Engineer: The target is the helicase ATP-binding domain of Dbp7, an ATP-dependent RNA helicase from Schizosaccharomyces pombe.

Target sequence: ALLNTDDKDAFIEAQTGSGKTLAYLLPIVQRLIRLPKNLHTRTSGIYAVIMAPTRELCQQIYNVANKLNNNPLSHWIVSCNVIGGEKKKSEKARIRKGVNILIGTPGRLADHLENTEALDVSQVRWVVLDEGDRLMDMGFEETLTKILSYLESQSSIIKKDLSIPSRKVTMLCSATMKDTVKRLSDSALKDALYL

Starting binder: DDEIEKLYDEYSEFVFNIFDILIEAQVALLASSSSSSSSSSSSSSSAEEEFEKAWDIFQAYSKRMAKDKARIIEEKRKQ

Modelled complex:
């Protein structure tokens, strides 16, 4: 499979659109549904963090995740947007209730990571940077660096023999390989597969 | 309980198989997009059709499984 590559980081060079969203969501969900059934609950942990440059793209990603998980085997997998435009209290309430796939814009996500006690990212196994060229063009480099560093510092001990990655896997999706995207790739990815 | 377990076993096998098909179709879509922007209609159209067919099958079977589960639970509640 595209992302079943010994849990290596990946660079996905693809045009914008919902088609590339499934390129990373499908493998993630495939691995999550193979977890032991006692972990099939929204409170089992945040396993994936997905960052995108705009509220609109985050909403598109959220919608695709919901459609993918609208079935009896994966409906336990709860996605949540943290994108601004509503009160942060409402976002905090959804996080407290339990989230498995967290989707957000970099600024709002960084705010929650700093200020939302209920947001436990110790179980994160996937980090996705969607539309990397736009993320960099919009000036998010410093914020992304902070988020990636924080996620690494909060990683828990990884249980072996589970169906999910034992280390954090970072995936970068971008339509172009500009110098800024190459800089992001060099800082965020280690020994990555280029697709 | 036993009936629901069998239903889930059948559904799990189906989901594992269909996800492999969906992922392979997605890989084909990515490959055709990156390799040729000028001749996109033949190869990418076929991969797009295969993905859409597999996705529709996945959604339809999932809806049927949810209905079967609900029916089994209701029959057991009446006992």

Analyst: Every structure here, and every verdict on binding, is computed rather than measured.

Engineer: What do Tyr61Phe and Ala66Thr do? In the binder's second helix, Tyr61 has no steady target contact and Ala66 grazes the target's Pro72.

Analyst: Predicted affinity rises, making this the working design. Phe61 and Thr66 touch no more than their predecessors, so their contacts don't explain the gain. Elsewhere, binder Asp9 gains a salt bridge to target Lys37, while binder Tyr11 loses its hold on target Asn71 and Pro72.

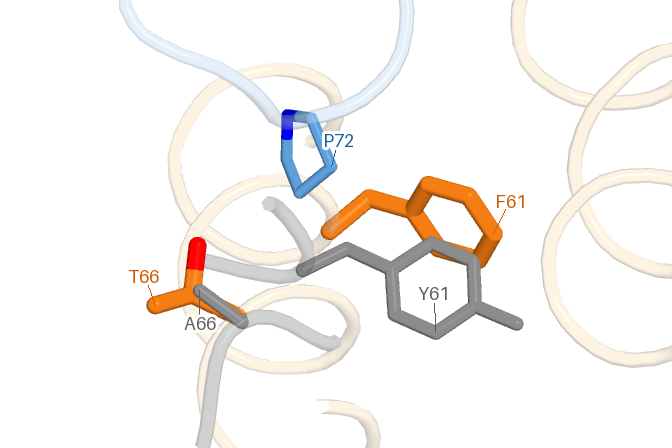
Tyr61Phe and Ala66Thr near target Pro72, with old side chains gray, new ones orange and target residues blue. Here and below, any dashes link polar atoms that lie close in one sampled model; the description keeps to bonds found in a majority of the models.

Engineer: How about Ile23Glu with Thr66Ser? Ile23, in the first helix, rests on target Leu26 and Pro27, and Thr66 skims Pro72.

Analyst: The variant underperforms badly in silico, with no reliable bound structure. Burying a charge against that nonpolar patch is probably costly, though Ser66 may contribute.

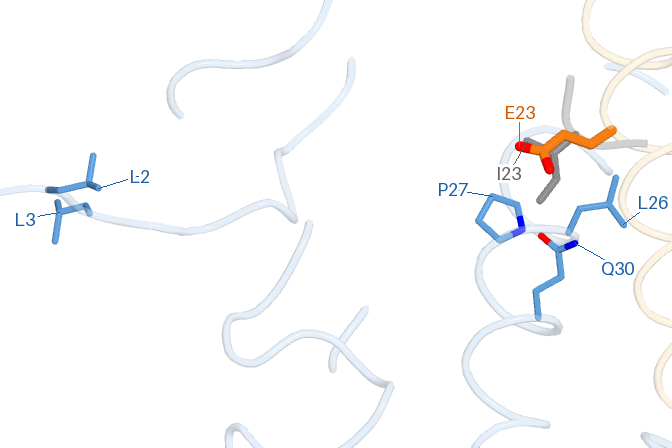
Ile23Glu with target Leu26, Pro27 and Gln30.

Engineer: And Phe16Met with Met65Phe? Phe16 lies against target Ile33 and Arg34, its backbone hydrogen-bonded to Gln30. Met65 covers target Pro72 and Leu73.

Analyst: Predicted affinity falls sharply, and the binder's placement becomes uncertain. A rigid ring at 65 might fit the loop poorly, but either edit could be responsible.

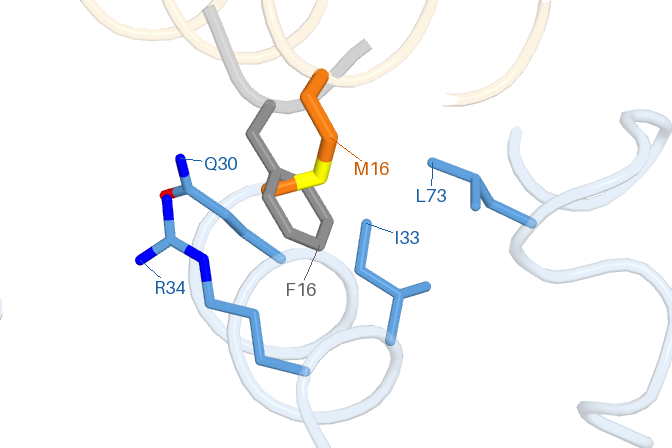
Phe16Met with target Gln30, Ile33, Arg34 and Leu73.

Engineer: What if Phe16Tyr, at that same site, comes with Leu22Asn? Binder Leu22 touches target Leu26.

Analyst: That underperforms heavily in silico and yields no trustworthy complex. Asparagine is a poor partner for leucine, so lost hydrophobic packing is one plausible cause.

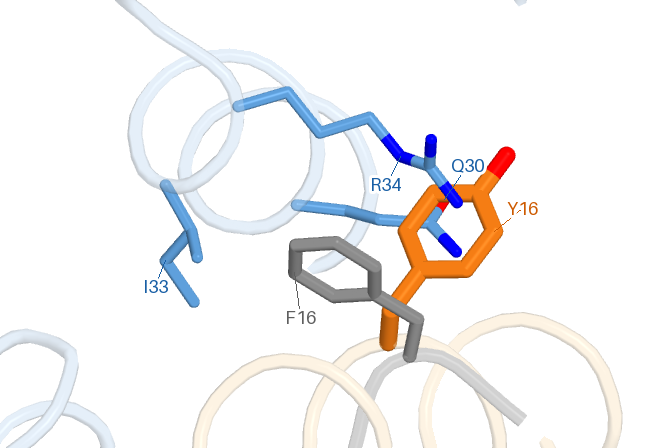
Phe16Tyr, laid onto the earlier design's pose, with target Gln30, Ile33 and Arg34.

Engineer: Take Leu29Gln and Phe51Tyr. Leu29 brushes target Lys20, and Phe51 sits against target Leu22.

Analyst: Predicted affinity falls steeply, with no dependable docking. Both edits add polarity, which may suit this nonpolar contact region poorly.

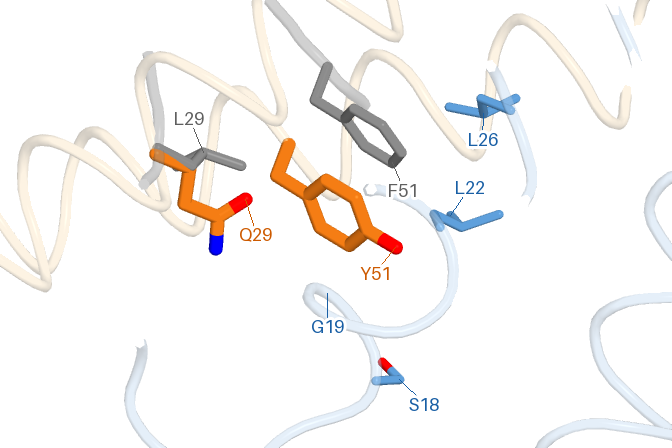
Leu29Gln and Phe51Tyr with target Ser18, Gly19, Leu22 and Leu26.

Engineer: What about Glu5Ala and Asp20Pro? Glu5 forms a salt bridge with target Lys37, and Asp20 hydrogen-bonds to target Gln30.

Analyst: This variant underperforms severely in silico, and its position is unresolved. Both polar partners are removed, and proline, lacking a backbone NH, probably disrupts the first helix.

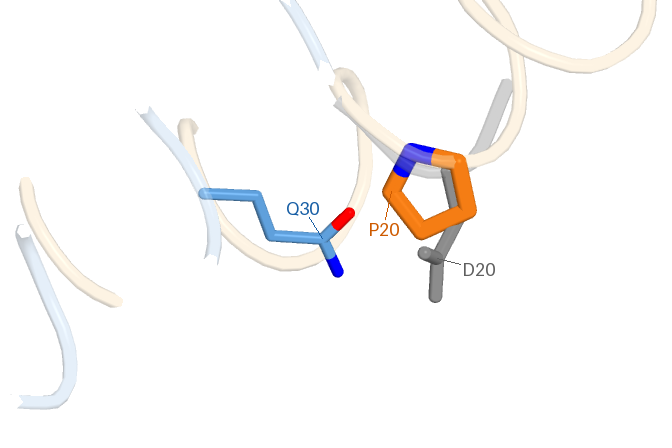
Asp20Pro beside target Gln30.

Engineer: Suppose Glu5Gln neutralizes that Lys37 partner, together with Leu30Ala. Binder Leu30 contacts target Ile12 and Lys20.

Analyst: There is a large fall in predicted affinity, without a credible bound arrangement. Alanine may be too short to reach Ile12, though the missing charge could also matter.

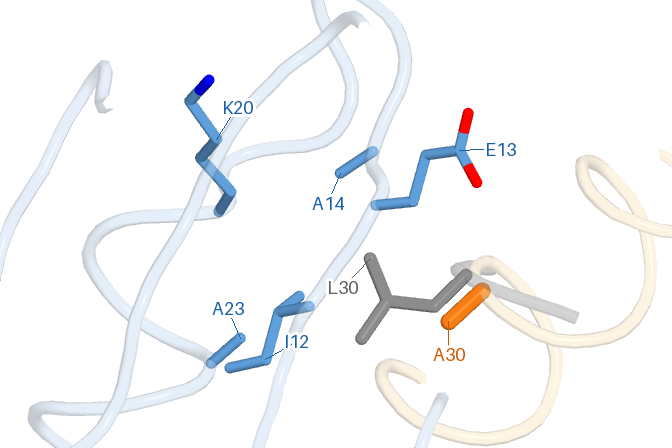
Leu30Ala with target Ile12, Lys20 and Ala23.

Engineer: How does Phe16Tyr fare with Thr66Ile? The old residues meet target Gln30, Ile33 and Arg34, and the edge of Pro72, respectively.

Analyst: It underperforms in silico. Tyr16 lies on Ile33 and Leu73, giving up Arg34 and Gln30, while Ile66 grazes target Asn70. Binder Asp9 also loses its salt bridge. Those losses may explain the drop, and this milder result suggests Leu22Asn added to the earlier one.

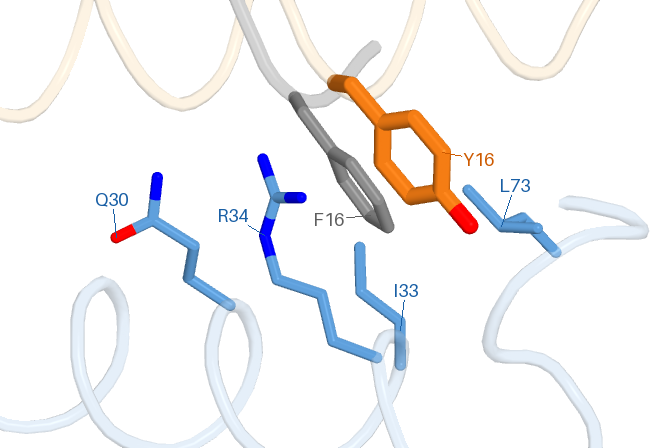
Phe16Tyr with target Gln30, Ile33, Arg34 and Leu73.

Engineer: Consider Phe19Met and Ile23Ala. Phe19 nestles among target Leu26, Val29, Gln30 and Leu68, and Ile23 covers Leu26 and Pro27.

Analyst: Predicted affinity falls. Met19 keeps only Val29 and Gln30, and Ala23 touches target Leu3 instead. Both leave Leu26, so the smaller side chains seem to underfill this hydrophobic surface.

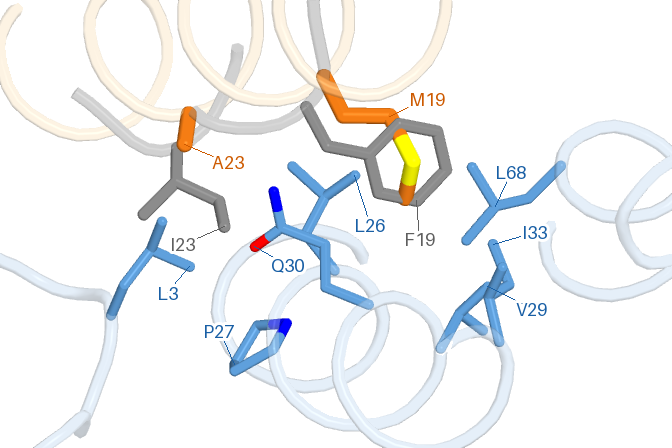
Phe19Met and Ile23Ala with target Leu3, Leu26, Pro27, Val29, Gln30 and Leu68.

Engineer: And Tyr11Arg with Phe51Ile? Tyr11 only just reaches target Leu73, while Phe51 leans on target Leu22.

Analyst: The pair underperforms drastically in silico, leaving no convincing complex. Isoleucine is nonpolar too, so the shape of Phe51 may matter, unless Arg11 is the cause.

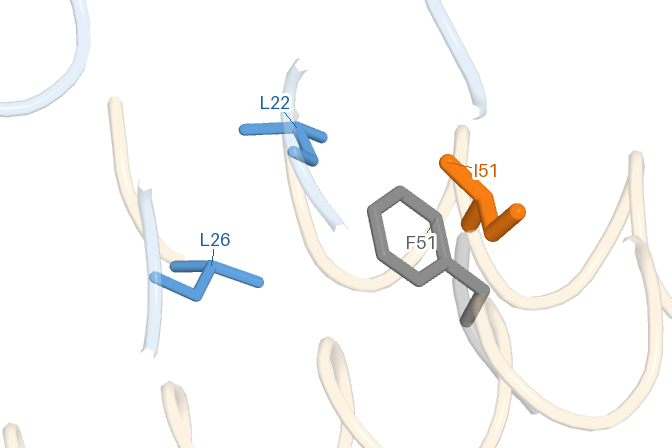
Phe51Ile with target Leu22 and Leu26.

Engineer: What happens with Phe16Asp and Gln26Ala? Phe16 still contacts target Gln30, Ile33 and Arg34. Binder Gln26 touches target Ala23 and hydrogen-bonds to the backbone of Gly19.

Analyst: Predicted affinity rises, and this becomes the working design. Asp16 keeps the backbone bond to Gln30, adds another hydrogen bond to it and forms a salt bridge with Arg34. Ala26 retains only Ala23, and binder Tyr8 gains a hydrogen bond to the backbone of target Pro72. An acid plausibly suits the glutamine and arginine better than a ring does, though Ala26 may share the credit.

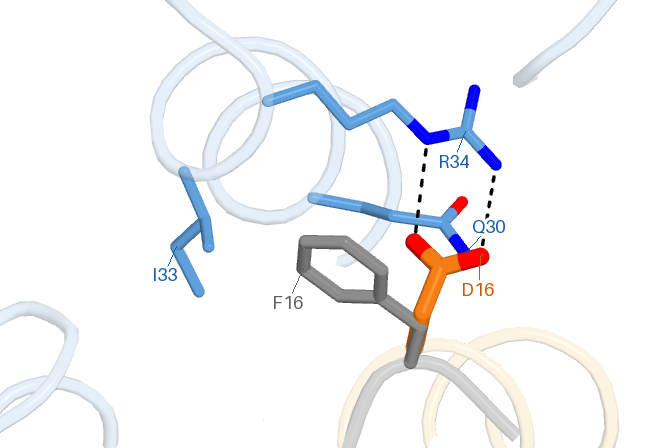
Phe16Asp with target Gln30, Ile33 and Arg34.

Engineer: What of Phe58Tyr with Lys69Glu? In the second helix, Phe58 rests on target Leu68, and Lys69 on target Pro72.

Analyst: It outperforms the working design in silico and replaces it. Tyr58 keeps the packing and hydrogen-bonds to Leu68's backbone and to target Asn71, while Glu69 stays on Pro72. Binder Gln59 and Ser62 gain hydrogen bonds to the target's Lys67 backbone and Asn71, respectively, although binder Glu5 loses its salt bridge. The added hydroxyl probably helps by reaching the polar loop, but its effect isn't isolated.

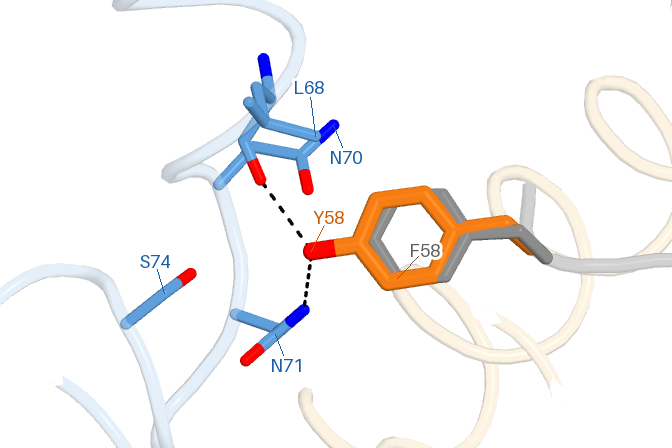
Phe58Tyr with target Leu68, Asn70, Asn71 and Ser74.

Engineer: How about Val15Phe and Glu24Ala? Val15 touches target Leu73, and Glu24 has no lasting target contact.

Analyst: Predicted affinity is essentially unchanged, so the working design stays. Phe15 reaches Asn71 as well as Leu73, and Ala24 remains uninvolved. The new bonds from binder Gln59 and Ser62 disappear, perhaps cancelling the extra packing.

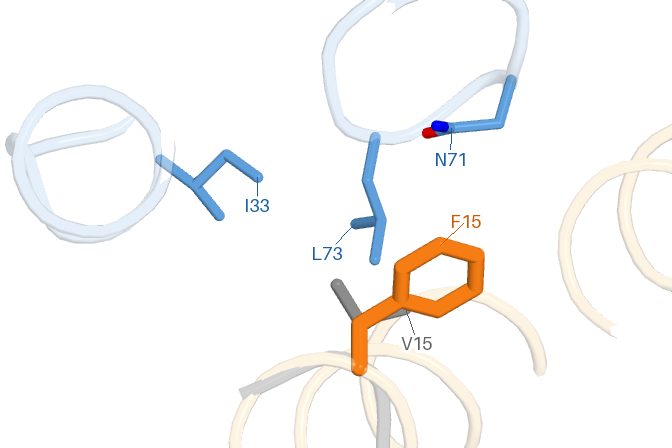
Val15Phe with target Ile33, Asn71 and Leu73.

Engineer: And Ser12Phe with Ser62Gly? Ser12 sits against target Leu73, and Ser62 hydrogen-bonds to target Asn70 and Asn71.

Analyst: Predicted affinity falls a long way. Phe12 adds contact with Arg34, but Gly62 holds nothing, and binder Asp9, Met65 and Glu69 lose contacts. Glycine removes the hydroxyl and may loosen the helix, while the ring may shift the binder.

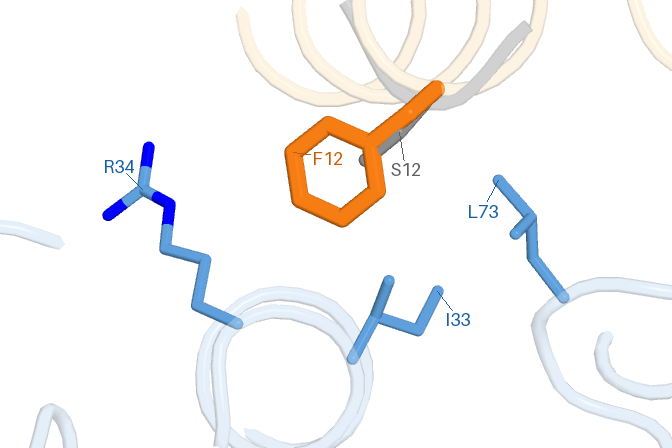
Ser12Phe with target Ile33, Arg34 and Leu73.

Engineer: What about Ile23Asn with Ser62Ala? Ile23 now contacts target Asn4, Leu26 and Pro27, and Ser62 bonds to the two loop asparagines.

Analyst: The variant underperforms by a wide margin in silico. Both new residues merely skim the target, and binder Asp20 loses a hydrogen bond to Asn4. Alanine favors helices, so the recurring problem at 62 may be the missing hydroxyl. Asn23 probably also packs worse than isoleucine.

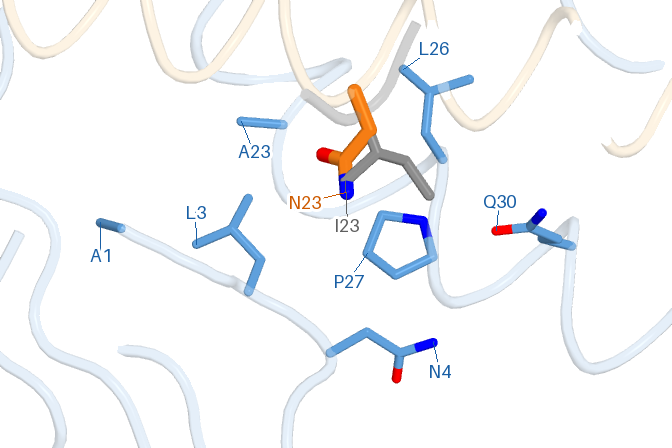
Ile23Asn with target Leu3, Asn4, Ala23, Leu26 and Pro27.

Engineer: Take Asp16Trp and Gln59Trp. Asp16 pairs with target Gln30 and Arg34, while Gln59 hydrogen-bonds to target Asn70 and the Lys67 backbone.

Analyst: Predicted affinity falls markedly. Trp16 lies against Gln30 and Arg34 but keeps only its backbone bond, and Trp59 simply rests on Lys67. Bulk apparently cannot replace the salt bridge and hydrogen bonds.

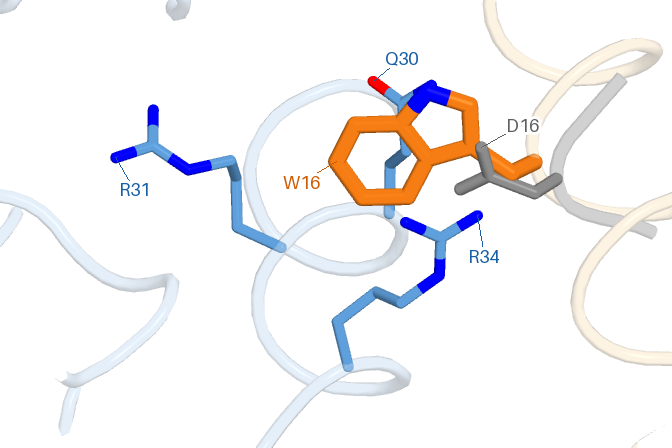
Asp16Trp with target Gln30, Arg31 and Arg34.

Engineer: What do Ala26Trp and Glu69Phe do? Ala26 touches target Ala23, and Glu69 touches target Pro72.

Analyst: They underperform substantially in silico. Trp26 spreads over target Gly19, Lys20 and Ala23, bonding to Gly19's backbone, and Phe69 stays on Pro72. However, binder Asp20 and Ile23 lose target Asn4, and binder Leu30 loses Lys20. The large ring may displace its neighbors.

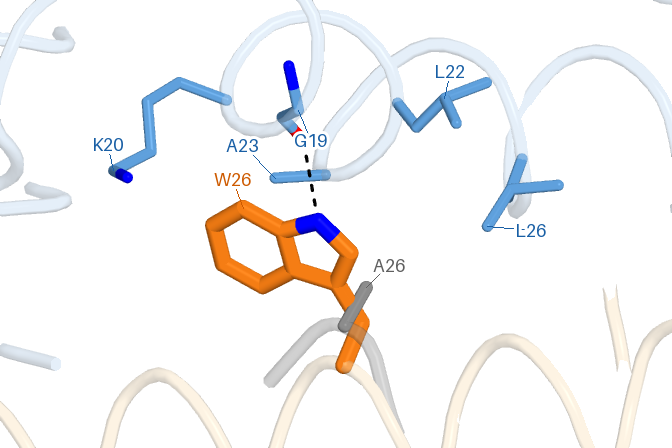
Ala26Trp with target Gly19, Lys20, Leu22, Ala23 and Leu26.

Engineer: Which design comes out best overall?

Analyst: The one carrying Phe16Asp, Gln26Ala, Phe58Tyr, Tyr61Phe, Ala66Thr and Lys69Glu. It far outperforms the start in silico, with a confidently modelled interface.

Its sequence: DDEIEKLYDEYSEFVDNIFDILIEAAVALLASSSSSSSSSSSSSSSAEEEFEKAWDIYQAFSKRMTKDEARIIEEKRKQ

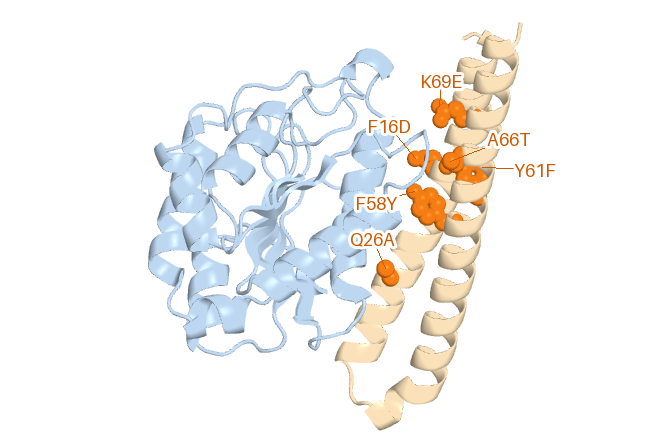
The final complex, with the target pale blue, the binder pale orange and side chains that differ from the start as orange spheres.

Engineer: So what does this target want from a binder?

Analyst: The predictions favor a hydrophobic center with well-matched polar edges, though the paired edits leave individual contributions uncertain. Binder Phe19, Leu22 and Ile23 cover the surface around target Leu26. Binder Leu30 reaches target Ile12, Phe51 and Trp55 meet target Leu22, and Val15 and Met65 rest on target Leu73.

At the edges, the predictions favor acids at binder positions 9, 16 and 20, facing target Lys37, Arg34 and Gln30, respectively. Binder Tyr8, Tyr58, Gln59 and Ser62 supply hydrogen bonds along the target's stretch from Lys67 to Pro72, and a small residue suits binder position 26.

They argue against shrinking the central side chains or making them polar, placing proline within the first helix, removing the hydroxyl from Ser62, and putting tryptophan at binder positions 16, 26 or 59.